# Mutations in a 73-Residue Minibinder Against a Putative Phosphoribosyltransferase

The surface covered by the binder was a mixed one: hydrophobic side chains from helices and strands, charged residues among them, and several loops. It belongs to a putative phosphoribosyltransferase from Nitrososphaera. Every structure and every change in binding reported here is a computer model's prediction, not a measurement.

Target sequence: MRTYMQQTGNAAGDVEYCSWQEIQELTRKIATSLHDKAAKHDCILAIANGGIIPAKLLAEELGIDQIMLIPIRNKQIIEAEMPSLQKGKKYLVVDDIYDTGDIYQKVARVMQGFDCTFAFCMSRYHQEFGIYGKLLNHKRWIVFPWEKAQA

Starting binder sequence: MKIKNKGLDKLAEEILKKYKLTENEKQYVKAYIYARFILENGEGKEPTEEDKKELKEAAKEFVELLKEMRKNQ

The predicted pose of the binder on its target:
Amino acid sequence: MRTYMQQTGNAAGDVEYCSWQEIQELTRKIATSLHDKAAKHDCILAIANGGIIPAKLLAEELGIDQIMLIPIRNKQIIEAEMPSLQKGKKYLVVDDIYDTGDIYQKVARVMQGFDCTFAFCMSRYHQEFGIYGKLLNHKRWIVFPWEKAQA
Amino acid sequence: MKIKNKGLDKLAEEILKKYKLTENEKQYVKAYIYARFILENGEGKEPTEEDKKELKEAAKEFVELLKEMRKNQ
């Protein structure tokens, strides 16, 4: 297993597999929600690494050309590798799952002073600060399709 | 990976040889190729030569994205 998993705990018990089709459905729901709110974004920031594929799918759905990476290793932002952000641009920050909020809080801190929206394919909790495709009704470990490819 | 597909695995190997990628980047390119193909064609289908051409172009675009993200960091 790669260190890029953003879920708490070990998947020692039940797991739920997420299909490629479900990922596409979730990114389409996020895109629809953004369109319904008339939200426009200049650039997507993918939270590494789980956010990369959702971000590319959302970029295609929303017609956004610029995608950059928020580099995370061992649950830490690698600040020396952060892209240069610009005031006056609106960013869509994308991740695969909101779990404990630990990564969200770290990213929100570095995004302080910039205009951004957070989007997650899945969330374990209802939260008001971002958009999510699906609210999970369980605590099972989610195995995303790209994680299986890494095994 | 939930789905094994010999044609996609072979195609991914061909694509990955063309680019100087980290091991992490290689894994994401392979996963991206699977995502693009499966979403359009469903599980269990092998790629045609036309599919391979389209996937090579999509993969090139994705690799350029990964390299651009690397340069901005």

On the target, the covered surface included Trp20, Gln24, Ile52, Lys56 and Glu60 in helices, Ile67 to Leu69 in strands, and Asn49 and Trp146 in loops. The binder met it mainly with its second and third helices. In helix 2, Tyr28 packed on the target's Asn49, Ala35 on Trp20, and Arg36 formed a salt bridge with Glu60. In helix 3, Phe62 packed on Ile52 and Lys56, and Met69 on Ile52 and Leu69.

Each mutant was built on the best design so far, the baseline, and replaced it only if predicted to bind better.

## Ile3 to Pro, Leu39 to Ile and Asn72 to Gln

Together, Ile3 to Pro, Leu39 to Ile and Asn72 to Gln were predicted to make the binder stickier toward the target, and this mutant became the baseline. Loop position 3 had no steady target contact before or after. In helix 2, Leu39 had packed on the target's Trp20 and Gln24; Ile39 kept only Gln24. Near the end of helix 3, Asn72 had only grazed the target, whereas the Gln72 side chain packed on Leu69 and hydrogen-bonded to its backbone. Glutamine's greater length may have helped, but the mutations were not separated.

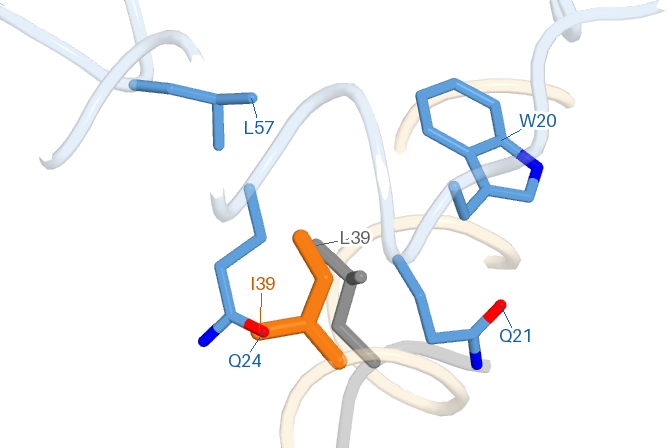
Close-up of Leu39 to Ile with target residues Trp20, Gln21, Gln24 and Leu57; the old side chain is gray, the new one orange and the target's residues blue. These views use one predicted model apiece and draw its polar contacts as dashes; the text goes by what most predictions agree on, which may be fewer bonds.

## Glu61 to Asp and Met69 to Leu

The mutant with Glu61 to Asp and Met69 to Leu, both in helix 3, was modelled as superior to the baseline and replaced it. Glu61 had formed a salt bridge with the target's Lys56 while lying close to the like-charged Glu60; Asp61 made no steady contact. Met69 had packed on the target's Ile67 and Leu69, and Leu69 of the binder packed on Met68 and Leu69 instead. These contacts do not explain the gain.

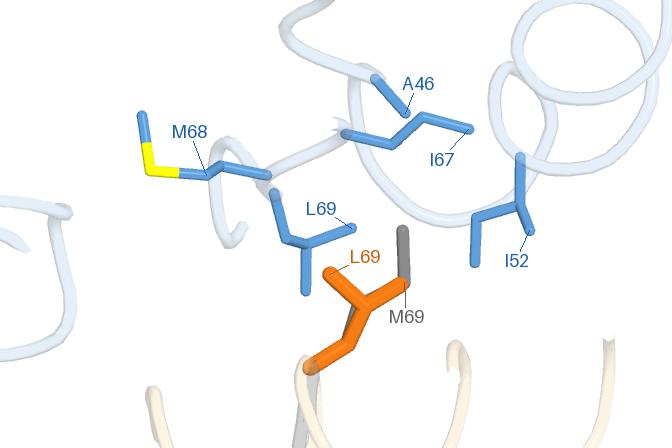
Close-up of Met69 to Leu with target residues Ala46, Ile52, Ile67, Met68 and Leu69.

## Tyr28 to Val, Arg36 to His and Gly42 to Tyr

Computationally, the binder carrying Tyr28 to Val, Arg36 to His and Gly42 to Tyr bound far less favorably than the baseline, which was kept. The model could not place the mutant with confidence, so only the old contacts can be read. In helix 2, Tyr28 had packed on the target's Asn49, Ile52, Ile53 and Trp146, with a side-chain hydrogen bond to the Asn49 backbone, and Arg36 had paired with Glu60. Gly42, in a loop, had only grazed Gln21. Valine, smaller and without a hydroxyl, probably could not replace tyrosine's contacts, though the three effects remain entangled.

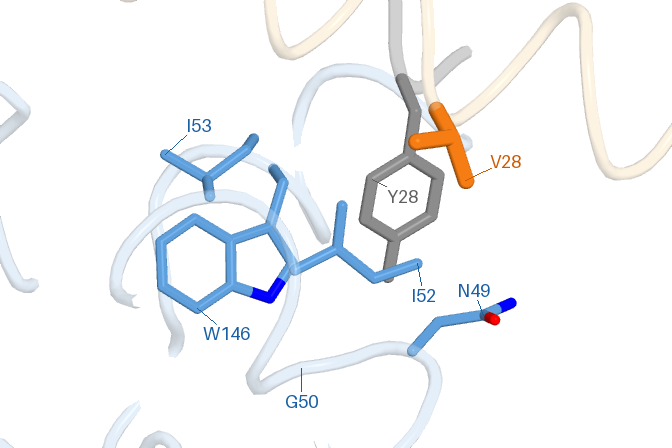
Close-up of Tyr28 to Val with target residues Asn49, Gly50, Ile52, Ile53 and Trp146.

## Tyr32 to Lys

Tyr32 to Lys, made alone, was expected to lower affinity for the target by a large margin, and the baseline stood. Tyr32, in helix 2, had packed on the target's Lys56 and hydrogen-bonded to Glu60. The lysine mutant had no reliable modelled placement. A likely reason is that lysine lacks the aromatic ring that covered Lys56 and carries the same charge as that residue. As the only change, this mutation accounts for the whole predicted loss.

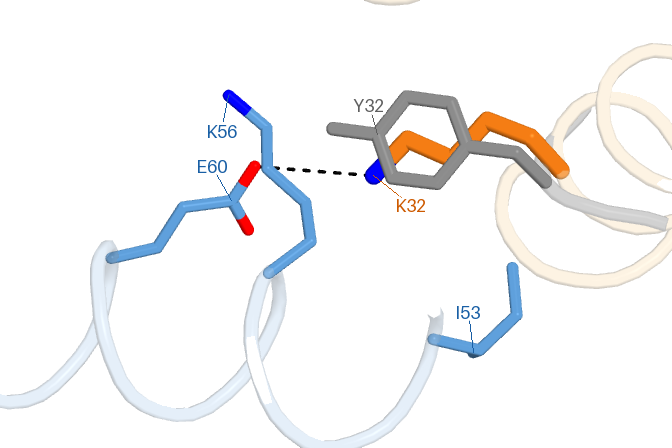
Close-up of Tyr32 to Lys with target residues Ile53, Lys56 and Glu60.

## Lys4 to Arg, Gln27 to Glu and Ala31 to Trp

The combination of Lys4 to Arg, Gln27 to Glu and Ala31 to Trp was predicted to leave the binder less sticky toward the target, so the baseline was retained. Loop position 4 made no steady contact in either form. In helix 2, the Gln27 side chain had hydrogen-bonded to the Trp146 backbone and packed on Gln150; Glu27 merely grazed Met1 of the target. Trp31 kept Ala31's packing on the target's Trp20 and Trp146 and added a hydrogen bond to the Trp146 backbone, but the binder's Tyr28 lost its packing on Trp146. The bulkier ring may have displaced it.

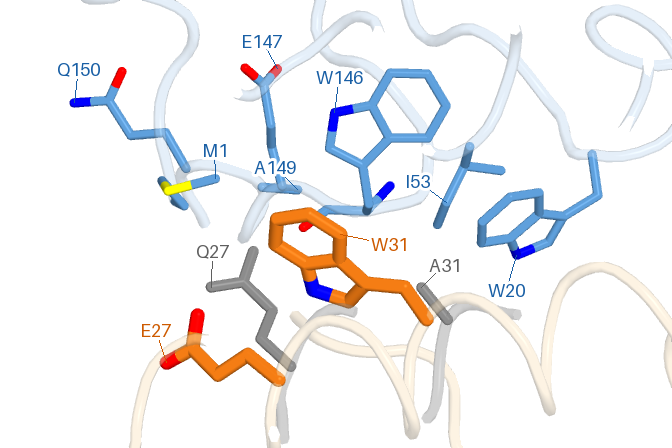
Close-up of Ala31 to Trp and Gln27 to Glu with target residues Met1, Trp20, Ile53, Trp146, Glu147, Ala149 and Gln150.

## Tyr28 to Pro, Ala35 to Ser and Asp61 to Leu

The variant with Tyr28 to Pro, Ala35 to Ser and Asp61 to Leu was computed to be far inferior to the baseline, which was unchanged. Its pose was too uncertain for new contacts to be read. At stake were Tyr28's packing and hydrogen bond at the target's Asn49 and Ala35's packing on Trp20; Asp61 had no steady contact. Proline tends to disrupt helices, a plausible problem within helix 2, but no single mutation can be blamed.

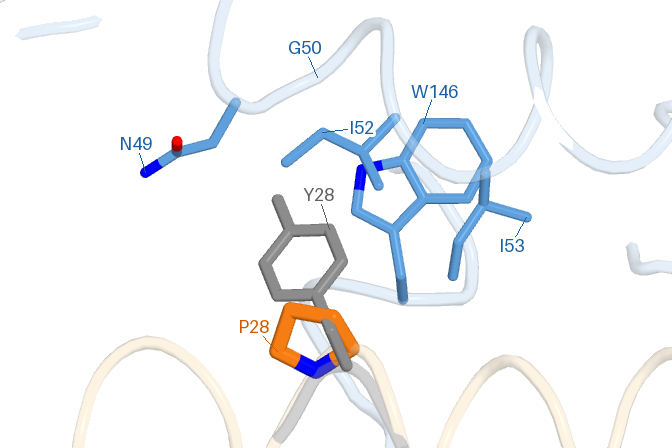
Close-up of Tyr28 to Pro, laid onto the earlier design's pose, with target residues Asn49, Gly50, Ile52, Ile53 and Trp146.

## Tyr28 to Val and Ile39 to Leu

In the model, the binder carrying Tyr28 to Val and Ile39 to Leu, both in helix 2, bound less favorably than the baseline, which stayed in place. Again the mutant was not confidently placed. Tyr28 had served the target's Asn49, Ile52, Ile53 and Trp146, while Ile39 had packed on Gln24 and Leu57. Loss of tyrosine's ring and hydroxyl is a reasonable suspect, but the return to leucine at position 39 may also have contributed.

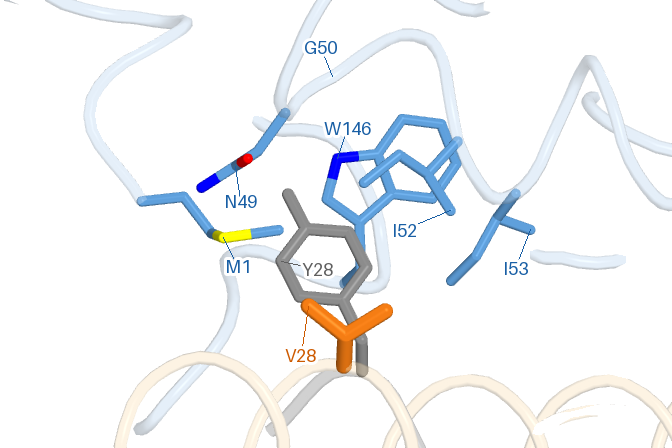
Close-up of Tyr28 to Val with target residues Met1, Asn49, Gly50, Ile52, Ile53 and Trp146.

## Gln27 to Ser, Asp61 to Glu and Gln72 to Asn

Gln27 to Ser, Asp61 to Glu and Gln72 to Asn were together expected to lower affinity for the target, and the baseline was kept. The mutant's contacts could not be assigned reliably. Before mutation, the Gln27 side chain in helix 2 had bonded to the target's Trp146 backbone, and that of Gln72 in helix 3 to the Leu69 and Glu81 backbones. Asp61 had made no steady contact. Serine and asparagine are both shorter than glutamine, so reduced reach may have cost these bonds.

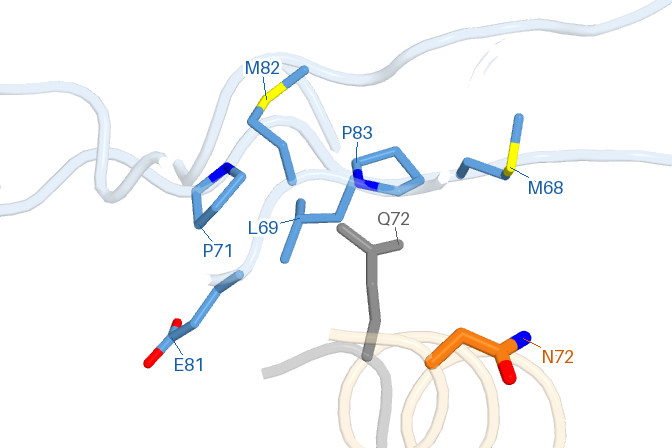
Close-up of Gln72 to Asn with target residues Met68, Leu69, Pro71, Glu81, Met82 and Pro83.

## Lys4 to Asn, Gln72 to Asp and Gln73 to Met

With Lys4 to Asn, Gln72 to Asp and Gln73 to Met, the binder was predicted to be less sticky toward the target, and the baseline remained. Position 4 again touched nothing steadily. Asp72 only grazed the target's Glu81, giving up Gln72's packing on Leu69 and Pro83 and its two backbone-directed hydrogen bonds. In the terminal loop, Met73 kept Gln73's packing on Glu81 but lost Leu69. A shorter, charged side chain was probably a poor stand-in for Gln72, although the mutations were not tested apart.

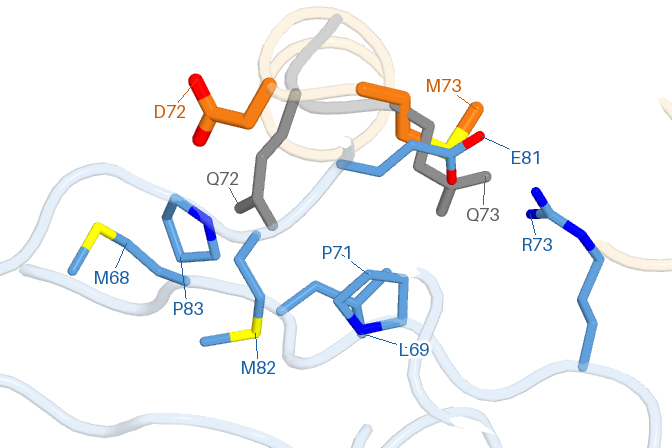
Close-up of Gln72 to Asp and Gln73 to Met with target residues Met68, Leu69, Pro71, Arg73, Glu81, Met82 and Pro83.

## Phe62 to Arg and Gln73 to Leu

Phe62 to Arg with Gln73 to Leu gave a variant modelled as far inferior to the baseline, which was not replaced. Phe62, in helix 3, had packed on the target's Ile52 and Lys56, and Gln73 on Leu69 and Glu81. The new side chains had no dependable placement. Arginine would bring a positive charge toward Lys56 in place of a hydrophobic ring, which may explain much of the loss, but the share due to position 73 is unknown.

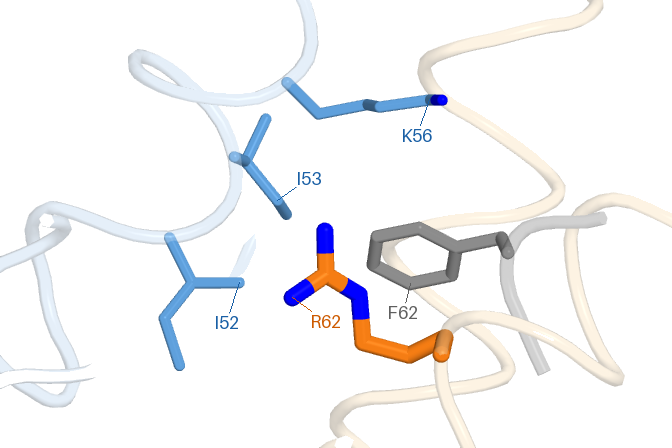
Close-up of Phe62 to Arg with target residues Ile52, Ile53 and Lys56.

## Gln27 to Glu, Ile38 to Ala and Gln72 to Lys

Computationally, the mutant with Gln27 to Glu, Ile38 to Ala and Gln72 to Lys bound unfavorably compared with the baseline, which held. Glu27 lost the bond to the target's Trp146 backbone and only grazed Met1. In helix 2, Ala38 still packed on Trp20 but lost Ile38's packing on Gln21 and its backbone hydrogen bond to that residue. Lys72 merely grazed Glu81. The common thread was lost contact, perhaps because none of the replacements matched the original in both size and polarity.

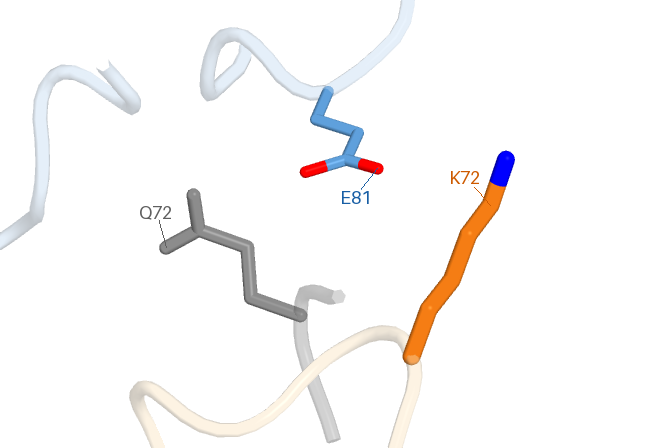
Close-up of Gln72 to Lys with target residue Glu81, the old binder laid onto the new pose.

## Ala35 to Gly

Ala35 to Gly, a single mutation in helix 2, was expected to raise affinity for the target by a large margin, and it became the baseline. Ala35 had packed on the target's Trp20, which Gly35 hardly met. Elsewhere, the binder's Ile39 gained packing on Trp20 and Phe62 gained Ile53, while Tyr28 lost its hydrogen bond to the Asn49 backbone and its packing on Ile52, and Tyr34 lost Trp20. Removing the methyl group may have made room for Ile39 against Trp20, but the mixed contacts do not account for so large a gain.

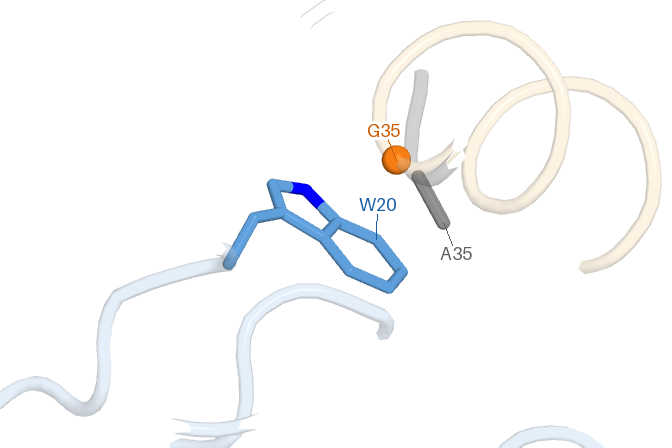
Close-up of Ala35 to Gly with target residue Trp20.

## Asp61 to Gly, Leu66 to Val and Leu69 to Ala

The helix 3 mutations Asp61 to Gly, Leu66 to Val and Leu69 to Ala were predicted to make the binder much less sticky toward the target, and the baseline was kept. In this baseline Asp61 formed a salt bridge with the target's Lys56, which glycine could not. Val66 lost a marginal touch on Ile52. Ala69 packed only on the target's Leu69, without Ile52 and Met68. The pose shifted, and Gln72 lost both hydrogen bonds. Alanine was probably too small to fill the space, though the effects are combined.

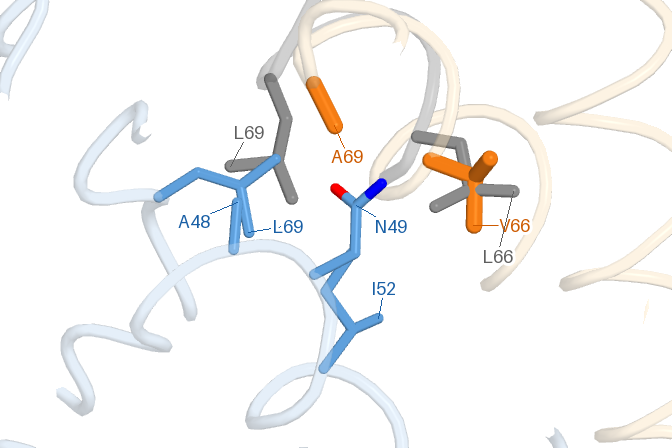
Close-up of Leu69 to Ala and Leu66 to Val with target residues Ala48, Asn49, Ile52 and Leu69, the old binder laid onto the new pose.

## Tyr32 to Asn and Asp61 to Asn

Set against the baseline, the variant with Tyr32 to Asn and Asp61 to Asn was computed to be far inferior and was dropped. Asn32 made no steady contact, losing the target's Lys56 and Glu60, while Asn61 replaced the salt bridge to Lys56 with a hydrogen bond. Tyr28 regained its bond to the Asn49 backbone, but Phe62 lost Ile53 and the binder's Leu69 lost Ile52. The missing ring at position 32 is a likely contributor, in keeping with the lysine mutant.

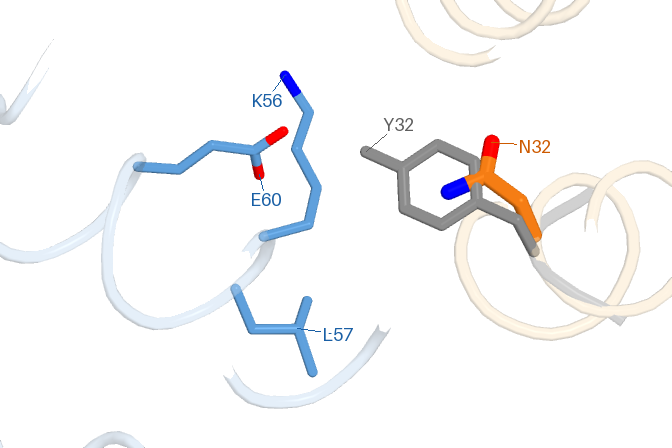
Close-up of Tyr32 to Asn with target residues Lys56, Leu57 and Glu60.

## Asn24 to Arg, Tyr34 to Gly and Asp61 to Gly

The binder carrying Asn24 to Arg, Tyr34 to Gly and Asp61 to Gly was predicted to bind comparably to the baseline, which therefore stayed. In helix 2, Arg24 packed on the target's Asn49, which Asn24 had only brushed, and Gly34 lost a faint touch on Trp20. Gly61 gave up the salt bridge with Lys56. Tyr28 regained its hydrogen bond to the Asn49 backbone and its packing on Ile52. These gains may have offset the lost charge pair.

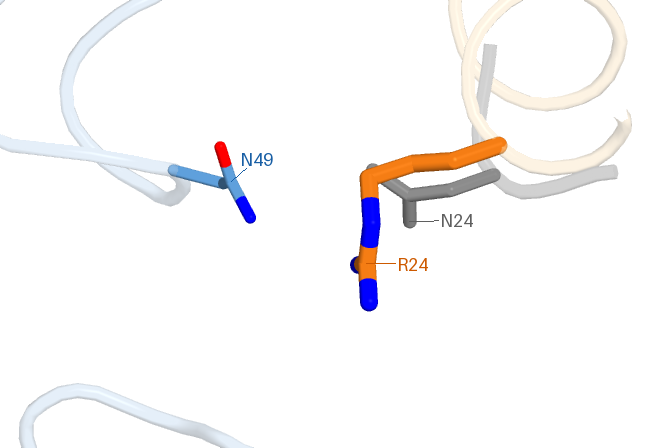
Close-up of Asn24 to Arg with target residue Asn49.

## Arg36 to Phe and Gln72 to Lys

Arg36 to Phe and Gln72 to Lys were expected to lower affinity for the target sharply, and the baseline was retained. Arg36, in helix 2, had formed a salt bridge with the target's Glu60; Phe36, which has no charge to offer, made no steady contact. Lys72 again only grazed Glu81 and lost Gln72's hydrogen bonds. Tyr28 recovered its bond to the Asn49 backbone, yet the binder's Leu69 lost Ile52 and Gln73 lost Glu81. Either mutation could have driven the loss.

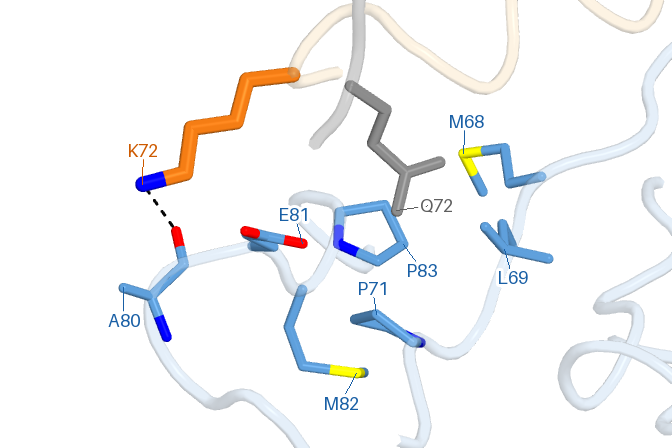
Close-up of Gln72 to Lys with target residues Met68, Leu69, Pro71, Ala80, Glu81, Met82 and Pro83.

## Ala31 to Phe, Glu43 to Ser and Leu69 to Phe

Ala31 to Phe, Glu43 to Ser and Leu69 to Phe together were predicted to leave the binder far less sticky toward the target, and the baseline stood. Phe31 packed on the target's Trp20 as well as Trp146, and Phe69 added Ile67 to Ile52, Met68 and Leu69. Loop residue Ser43 lost a slight touch on Gln21, and Gln27 lost its hydrogen bond to the Trp146 backbone. The larger rings may have fitted poorly, but the contacts alone do not explain the result.

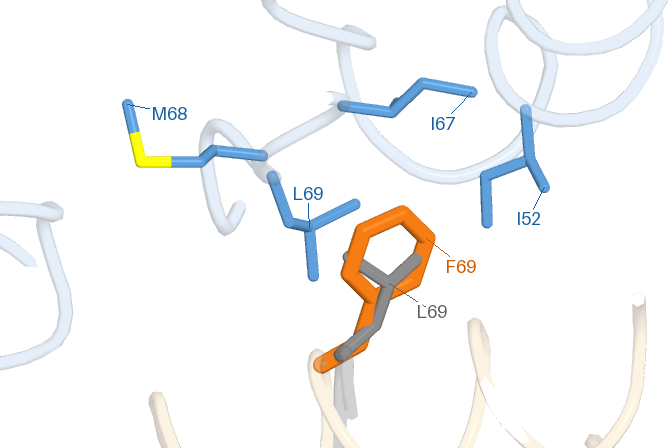
Close-up of Leu69 to Phe with target residues Ile52, Ile67, Met68 and Leu69.

## Ile39 to Arg and Asp61 to Glu

The variant with Ile39 to Arg and Asp61 to Glu was modelled as far inferior to the baseline, which remained. Arg39 gained a salt bridge with the target's Glu60 and kept Gln24, but lost Trp20 and Leu57 and lay near the like-charged Arg28 of the target. Glu61 only grazed Lys56, without Asp61's salt bridge. Tyr32 and Arg36 gained packing on Glu60. A charged side chain probably suited this largely hydrophobic spot poorly, though position 61 changed too.

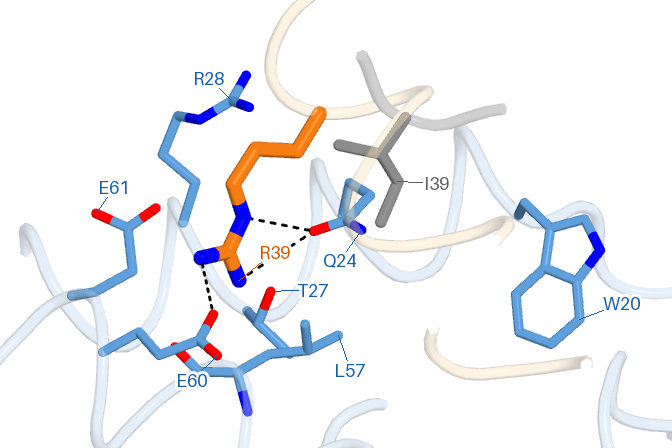
Close-up of Ile39 to Arg with target residues Trp20, Gln24, Thr27, Arg28, Leu57, Glu60 and Glu61.

## Gln27 to Ser and Ile39 to Phe

In the model, the binder with Gln27 to Ser and Ile39 to Phe bound far less favorably than the baseline, which was kept. Ser27 made no steady contact, losing the hydrogen bond to the target's Trp146 backbone and the packing on Lys148. Phe39 held Trp20 but lost Gln24 and Leu57, and Gln73 lost Glu81. Serine's short side chain and phenylalanine's bulk may both have contributed.

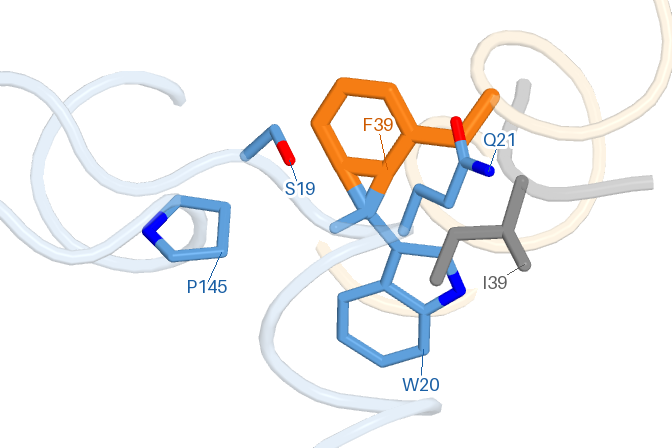
Close-up of Ile39 to Phe with target residues Ser19, Trp20, Gln21 and Pro145, the old binder laid onto the new pose.

## The Best Design

The best design overall was the Ala35 to Gly mutant, which also carried Ile3 to Pro, Leu39 to Ile, Glu61 to Asp, Met69 to Leu and Asn72 to Gln. It was predicted to bind far better than the starting design.

Final binder sequence: MKPKNKGLDKLAEEILKKYKLTENEKQYVKAYIYGRFIIENGEGKEPTEEDKKELKEAAKDFVELLKELRKQQ

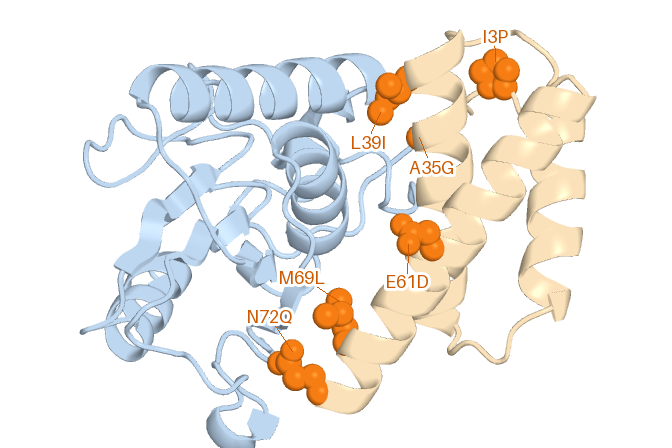
The whole final complex, with the target pale blue, the binder pale orange and the side chains that differ from the start shown as orange spheres.

## What This Target Wants from a Binder

The predictions favor two helices that combine hydrophobic packing with a few well-placed polar groups. The clearest lessons come from mutations made alone: tyrosine at position 32, against the target's Lys56 and Glu60, should not become lysine, and glycine is preferred to alanine at position 35, beside Trp20.

Other preferences are less certain because mutations were combined. Position 39 appears to favor isoleucine, facing Trp20, Gln24 and Leu57; leucine, arginine and phenylalanine all appeared in weaker mutants. Position 69 seems to want a mid-sized hydrophobic side chain such as leucine, with alanine perhaps too small and phenylalanine too large. Phe62 suits Ile52, Ile53 and Lys56, where arginine is best avoided.

Among polar positions, glutamine is favored at 27 and 72, where its side chain reaches target backbone; shorter or charged replacements came only in weaker mutants. Arg36 is worth keeping opposite Glu60, and Tyr28 near Asn49 and Trp146. Aspartate at 61 can pair with Lys56, but glycine there was tolerated in one combination, so that salt bridge may not be essential. Finally, extra contacts are no guarantee: large aromatic residues at position 31 touched more of the target, yet appeared only in mutants predicted to bind worse.